Substitutions in a nanobody modelled against a PaaI family thioesterase

The target was a PaaI family thioesterase from the Terrabacteria group, with the sequence MRDVEESRRSGMWANLGARLTSEEEGLATVEACLTVERHGFSAGGAPFVHGGALAALADMAVASAAMTLAGPDQTIATVDLRVEYLRSATPGRLIADAQVRQRTNRLCFAQASVRQEDGTLVVEARSVLAYVRSPET

The starting design was a 118-residue nanobody: QVQLVETGGGLVQAGGSLRLSCATSGFTDGWSRYGWYRQAPGKERELVASITTGGKTYYADSVKGRFTISRDNAKNTISLEMNSLKPDDTAVYYCNIYILTPSGENNWGQGTQVTVSS

A model of the two together, with the target as the first chain:
């Protein structure tokens, strides 16, 4: 059984096996160790990562980048996420790099690229996110 | 779930200082905002100060210049240094972590009483 302690840190982050590895104003990098067991499937004996897991990773990356510009009582809600699946992905370490392209008072326009550890580009994503009031409870 | 335990509260004279500490079970791997909130009797809970994973800080106008929030990753603690305390600072102080997820996750400590006498 996998390390339960990693699964306890933040529901969705733990479920995807994802962590924020860097952030700067308008930029974020999120990495995940994706497995066939949790995030993929096998076809013809070969392991693949499901597109939904890649989309979730991209979403978390753009959300993190958008949060670097948020006010202290704000969070974000994703309005739109467009994902282009460029290549099949295999299990292992996947890296999403996100960048805010434009921000207005209420909206953030961001993009992300998802790559395998060897640099292979597997996903490009774009997102529109809204800044909303953070939950208090 | 991240566990939070506040310490450092107590009774202090106006003009005095206190340092609150919040022990956490660990910092999260994702984007988070760590905060100190306070609630005086009969009043709404209010944000006093916060610090993000990236180190960006916020202070309520009522405490700017007097209070300082900090994180110590090695000790898994969030601290609030409170100087030039006033009777209006009397409240229960709560440590909080907000974790960026689609639904948002808030974790709260049980609170520590700060009483500032005139």
């Amino acid at each position: 059984m996998r390390d339960v302690e990693e699964s306890r840190r933040s529901g969705m982050w733990a479920n995807l096996g994802a962590r924020l590895t860097s952030e700067e104003e308008g930029l974020a990098t999120v990495e995940a160790c994706l497995t066939v067991e949790r995030h993929g499937f096998s076809a013809g004996g070969a392991p693949f990562v499901h597109g939904g897991a890649l989309a979730a990773l991209a979403d978390m990356a753009v959300a993190s980048a958008a949060m670097t510009l948020a006010g202290p009582d704000q969070t974000i809600a994703t309005v739109d996420l467009r994902v282009e699946y460029l290549r099949s992905a295999t299990p292992g370490r996947l890296i999403a790099d996100a960048q805010v392209r434009q921000r207005t008072n209420r909206l953030c326009f961001a993009q992300a690229s998802v790559r395998q550890e060897d640099g292979t580009l597997v996903v490009e994503a774009r997102s529109v996110l809204a800044y909303v009031r953070s939950p208090e409870t | 779930q991240v566990q939070l335990v506040e310490t450092g509260g107590g009774l202090v004279q106006a003009g005095g200082s206190l340092r609150l500490s919040c022990a956490t079970s660990g910092f999260t791997d994702g984007w988070s905002r760590y905060g100190w909130y306070r609630q005086a009797p009969g009043k709404e809970r209010e944000l006093v100060a916060s610090i993000t994973t990236g180190g960006k800080t916020y202070y309520a106008d009522s405490v700017k210049g007097r209070f300082t929030i900090s994180r110590d990753n090695a000790k898994n603690t969030i601290s609030l240094e409170m100087n030039s305390l006033k009777p209006d600072d009397t409240a229960v102080y709560y440590c909080n972590i907000y974790i960026l997820t689609p639904s948002g996750e808030n974790n709260w400590g049980q609170g520590t009483q700060v009483t500032v006498s005139s």

All structures and binding changes here were computed, and none was measured in the lab. Numbering runs sequentially along each chain and follows no antibody scheme.

In the starting model, CDR1 placed D29 against target R19 and L20, W31 against target M67, and R33 against the backbone of target G71, P72 and Q74. CDR2 reached target L20, E23 and P72. In CDR3, Y98 lay on target T75, L100 on target A63, M67 and I76, and P102 on target M12. Each variant was compared with the baseline, the best design up to that point.

The first variant, D29->F and T53->M with Y98->Q, was expected to reduce affinity. D29 had shared a backbone hydrogen bond with target L20, T53 had rested on that leucine, and Y98 had packed on target T75 and P135. The variant could not be placed reliably, so the loss could not be traced to any one substitution.

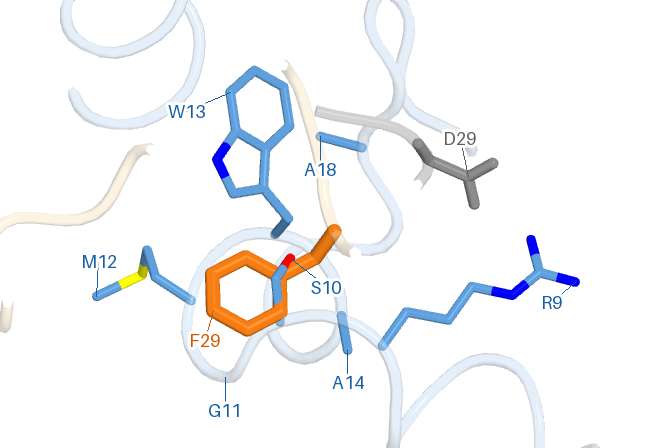
D29->F overlaid on the baseline pose near target R9, W13 and A18, with the old side chain gray, the new one orange and target residues blue. Throughout, dashed lines are the polar contacts of just the one model drawn; the text goes by what most predictions agree on, which may be fewer bonds.

G30->L with R33->V also lowered the expected affinity. G30 had only grazed target W13 and L20, whereas R33 had hydrogen-bonded to the backbone of target G71, P72 and Q74. Valine cannot make those side-chain bonds, a plausible cost, though no dependable pose emerged to show it.

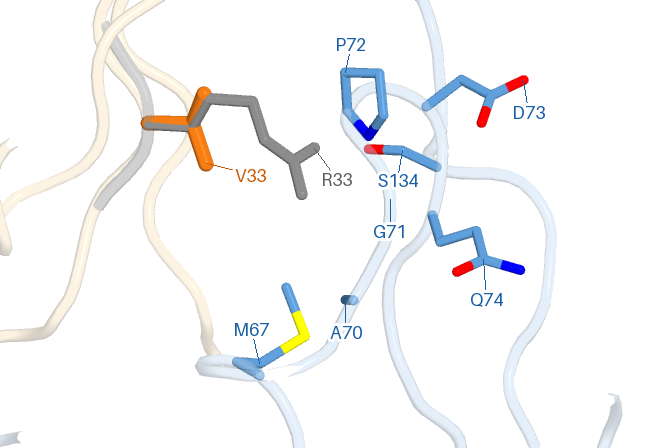
R33->V overlaid on the baseline pose near target G71, P72 and Q74.

Combining D29->N, S50->M and P102->T left the expected affinity about the same. N29 kept the backbone bond to target L20 and traded packing on R19 for a hydrogen bond to the A18 backbone. In CDR2, M50 settled on target P72, while binder R33 stopped packing there. T102 lost proline's contact with target M12, and binder L100 lost its bond to target W13. Gains and losses may have cancelled.

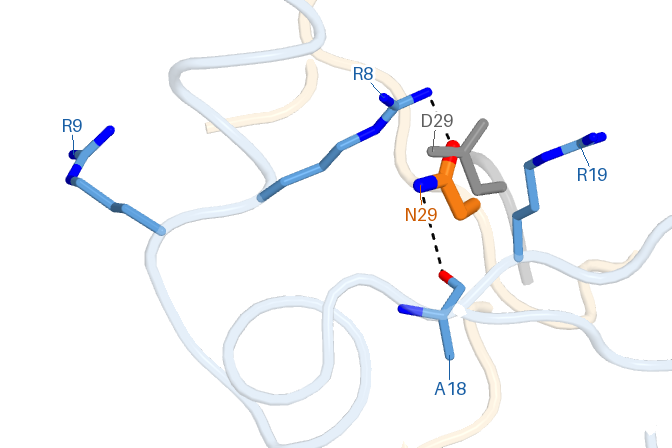
D29->N with target R8, R9, A18 and R19.

T53->S with Y98->F was expected to enhance affinity, and became the baseline. S53 exchanged threonine's packing on target L20 for a hydrogen bond to E23, whose carboxylate suits a hydroxyl donor. F98 stayed on target T75 but gave up tyrosine's hydrogen bond to it and the contact with P135. That bond was evidently dispensable, although the two substitutions' contributions were not separated.

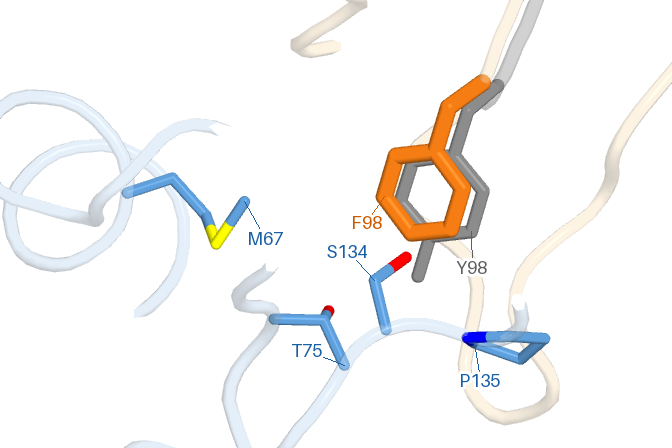
Y98->F with target M67, T75, S134 and P135.

F27->I, in CDR1, made no appreciable difference to expected affinity. Neither side chain held a lasting contact with the target, so exchanging one hydrophobic group for another probably had little to act on.

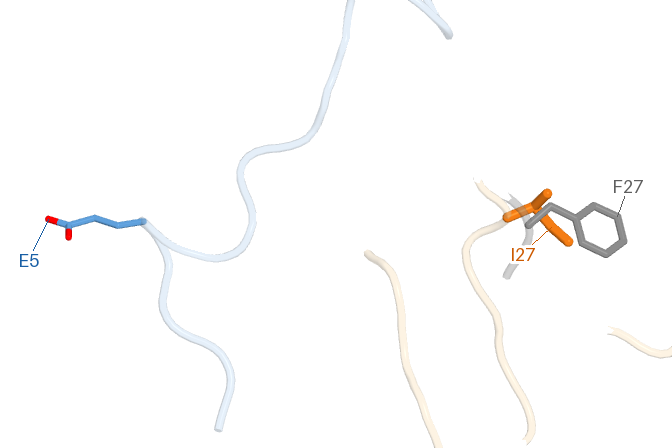
F27->I with target E5.

L100->V was expected to enhance affinity and was carried forward. Leucine had packed on target A63, M67 and I76. Valine kept the first two, and both packed on target W13 and bonded to it through its own backbone. The nanobody shifted, bringing W31 onto target S64, F98 onto M67 and P102 onto M12. Binder R33 lost its packing on target P72, S53 its bond to E23, and K56 a salt bridge with E25. The shorter side chain may have let CDR3 seat more snugly against the target's helices.

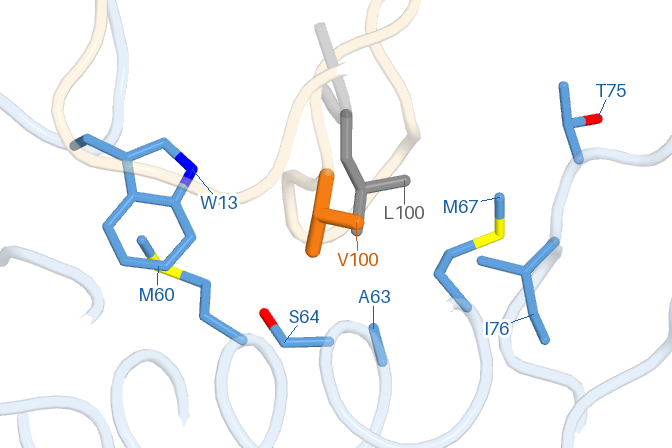
L100->V with target W13, A63, M67 and I76.

For G30->L, W31->T and T52->W together, the expected affinity fell sharply. W31 had covered target L20, S64 and M67 and hydrogen-bonded to E23, a span threonine could hardly match. The other substitutions added bulk where G30 had made only glancing contact and T52 nothing persistent. With no trustworthy pose, lost packing and crowding both remained possible causes.

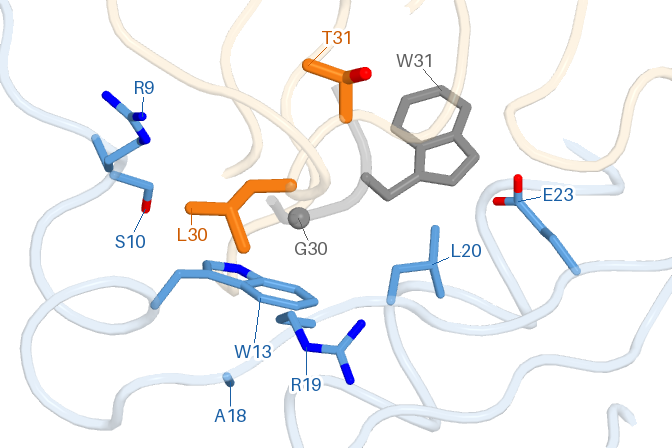
W31->T and G30->L with target W13, R19, L20 and E23.

G26->N, F27->Q and P102->E were together expected to enhance affinity, giving a new baseline. In CDR1, N26 just brushed target R8, and Q27 packed on R9 where phenylalanine had only skimmed S10. P102 had packed on target M12 and M60; E102 lay against G11 and W13 and hydrogen-bonded to the backbone of M12 and W13. Those residues begin a helix, where exposed backbone NH groups often welcome a carboxylate. The pose moved again, restoring contacts of binder R33, S53 and V100 with target P72, E23 and I76, respectively. R33's bond to the P72 backbone and V100's packing on W13 were lost. The gain belonged to the set as a whole.

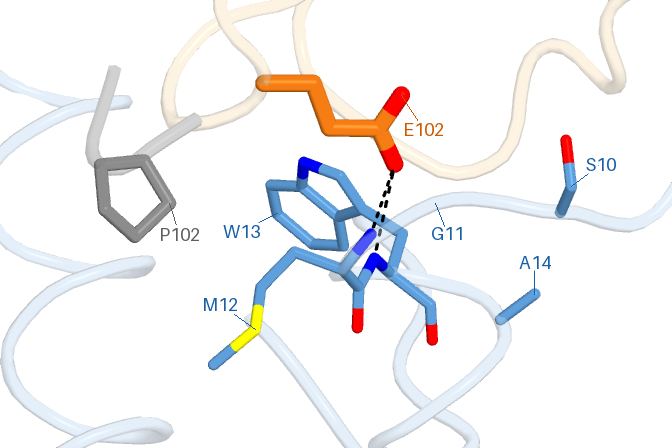
P102->E with target G11, M12, W13 and A14, the previous binder overlaid on the new pose.

A large drop in affinity was expected from G54->F with T101->N. The G54 backbone had hydrogen-bonded to target E23, whereas F54 merely packed against it. T101 had bonded to target W13 and packed on M60, but N101 only brushed these and their neighbours. Binder R33 regained its bond to target P72, apparently too little to offset the weakened contacts in CDR2 and CDR3.

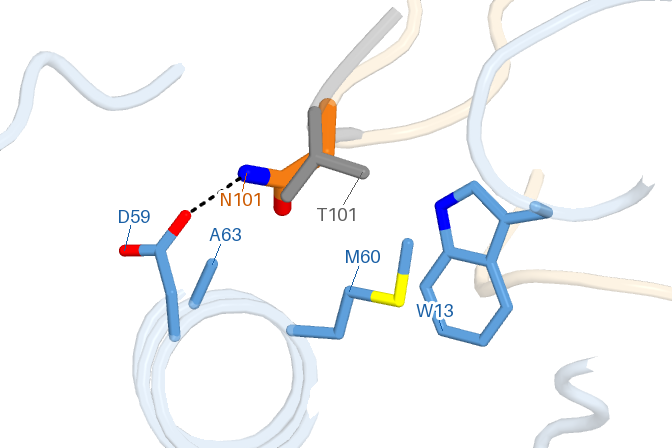
T101->N with target W13, D59, M60 and A63.

E102->M alone was expected to reduce affinity. Methionine packed on target D59, abandoning glutamate's contacts with G11, M12 and W13. Binder T101 also lost its bond to target W13, and V100 and R33 their packing on I76 and P72. This suggested that glutamate's backbone-binding carboxylate helped hold CDR3 in this pose, something a nonpolar side chain could not do.

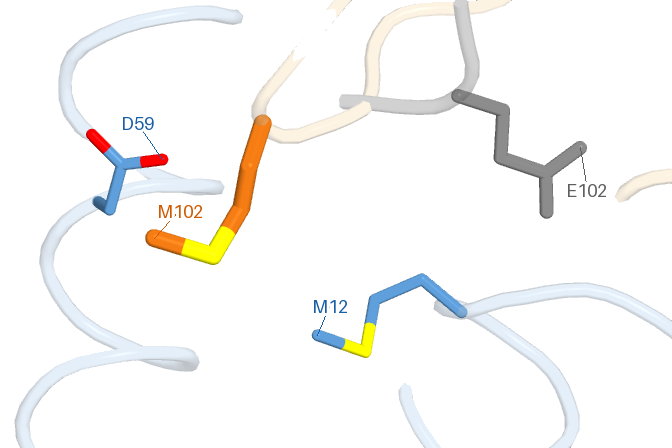
E102->M with target M12 and D59, the baseline binder overlaid on the variant's pose.

With D29->W, the expected affinity was essentially unchanged. Aspartate's salt bridge with target R9 gave way to packing on R9 and W13, while the R19 contact and the backbone bond to L20 persisted. The larger surface may have repaid the lost charge pairing, and the backbone bond needed no particular side chain. The baseline kept D29.

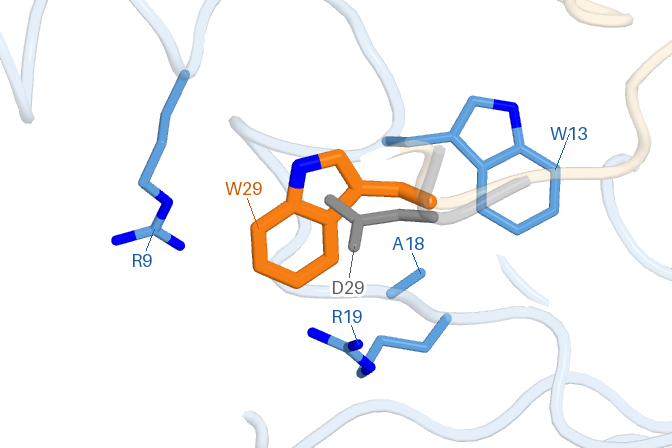
D29->W with target R9, W13, A18 and R19.

W31->S with S53->Y was expected to reduce affinity greatly. S31 retained only target S64, leaving L20, M67 and E23. Y53 packed on target L20 and E23 and bonded to the L20 backbone, but lacked serine's bond to E23. Binder R33 gained packing on target M67, while V100 left I76. These new contacts seemingly could not replace the tryptophan's broad coverage and the bonds to E23.

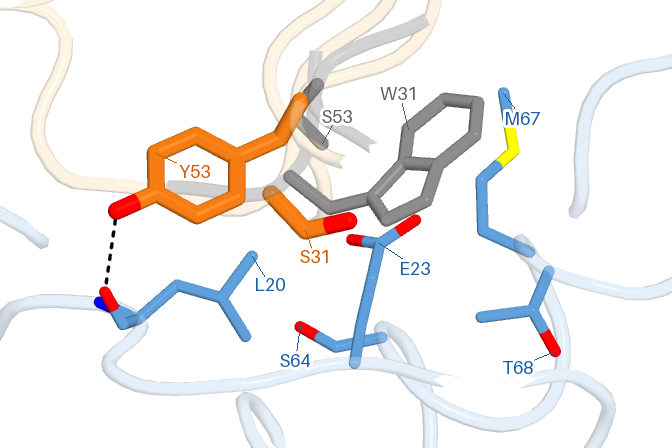
W31->S and S53->Y with target L20, E23, S64 and M67.

The combination of G30->D, I99->L and N106->Q brought a steep fall in expected affinity. G30 had lightly touched target W13 and L20, I99 target W13, and N106 target P135. Such faint contacts did not explain the result, and the variant had no reliable placement. A disturbed loop shape was one possibility, since glycine allows backbone angles that other residues resist.

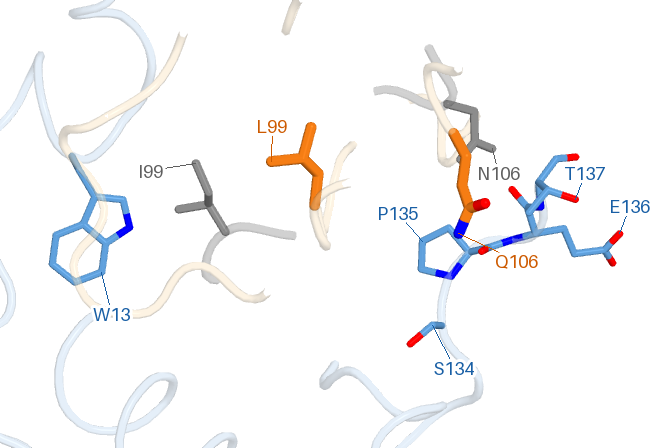
I99->L and N106->Q overlaid on the baseline pose near target W13, S134 and P135.

W31->L with F98->Y was expected to reduce affinity substantially. Both original rings had packed on target M67, with W31 also reaching L20, S64 and E23, and F98 reaching T75. Leucine is hydrophobic but lacks tryptophan's breadth and hydrogen-bonding NH. Tyrosine had been accommodated at 98 in the starting pose, which made W31->L the likelier cause, but neither was isolated and the variant's pose was uncertain.

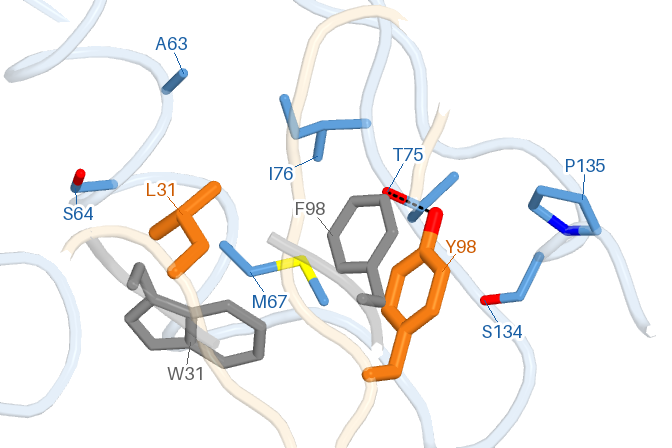
W31->L and F98->Y with target S64, M67, T75 and I76.

Expected affinity was far lower with R33->G and F98->S. R33 had packed on target P72 and hydrogen-bonded to S134 and the backbone of G71 and Q74, while F98 had covered target M67 and T75. No convincing pose was found, plausibly because such small residues could supply neither the long hydrogen-bond donor nor the aromatic surface.

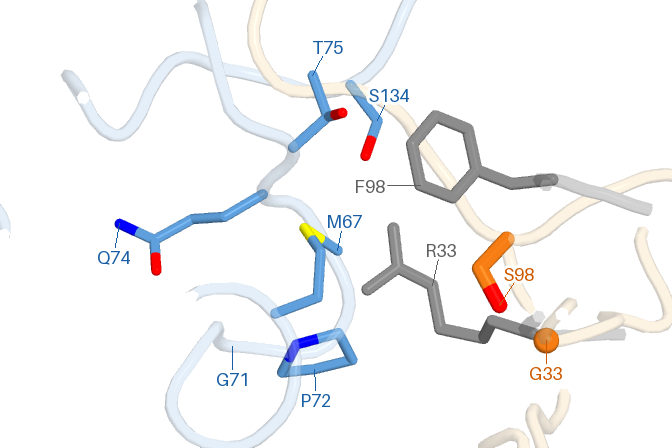
R33->G and F98->S overlaid on the baseline pose near target M67, G71, P72, Q74, T75 and S134.

The best design carried G26->N, F27->Q, T53->S, Y98->F, L100->V and P102->E. Its expected affinity was far above that of the start, with moderate confidence in the modelled interface. Its sequence was QVQLVETGGGLVQAGGSLRLSCATSNQTDGWSRYGWYRQAPGKERELVASITSGGKTYYADSVKGRFTISRDNAKNTISLEMNSLKPDDTAVYYCNIFIVTESGENNWGQGTQVTVSS

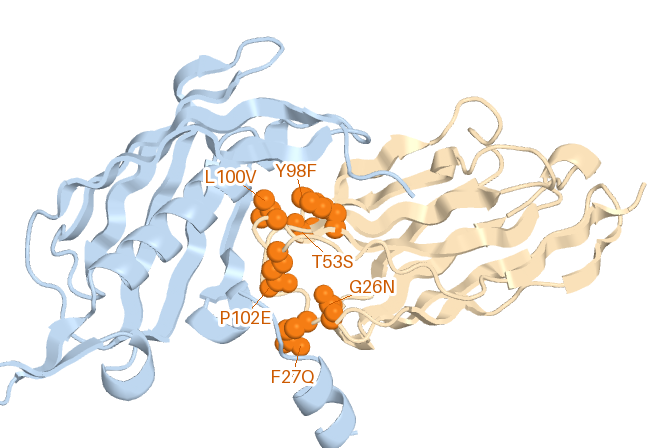
The final complex, with the target pale blue, the binder pale orange and side chains differing from the start shown as orange spheres.

The predictions favored a binder that covered the surface around target M67 with W31, an aromatic ring at 98 and a compact hydrophobic residue at 100, where valine outdid leucine. Around that core they favored well-placed polar groups: R33 for the backbone of target G71 and Q74, S53 and the G54 backbone for target E23, T101 for target W13, and E102 for the backbone of target M12 and W13. Binder positions 27 and 29 tolerated some variation, with 29 keeping its backbone bond to target L20 in the neutral variants.

The predictions disfavored methionine in place of E102. They also disfavored every variant that shrank W31 or R33, replaced G30 or G54, or put a nonaromatic residue at 98, although those substitutions were tried only in combination with others.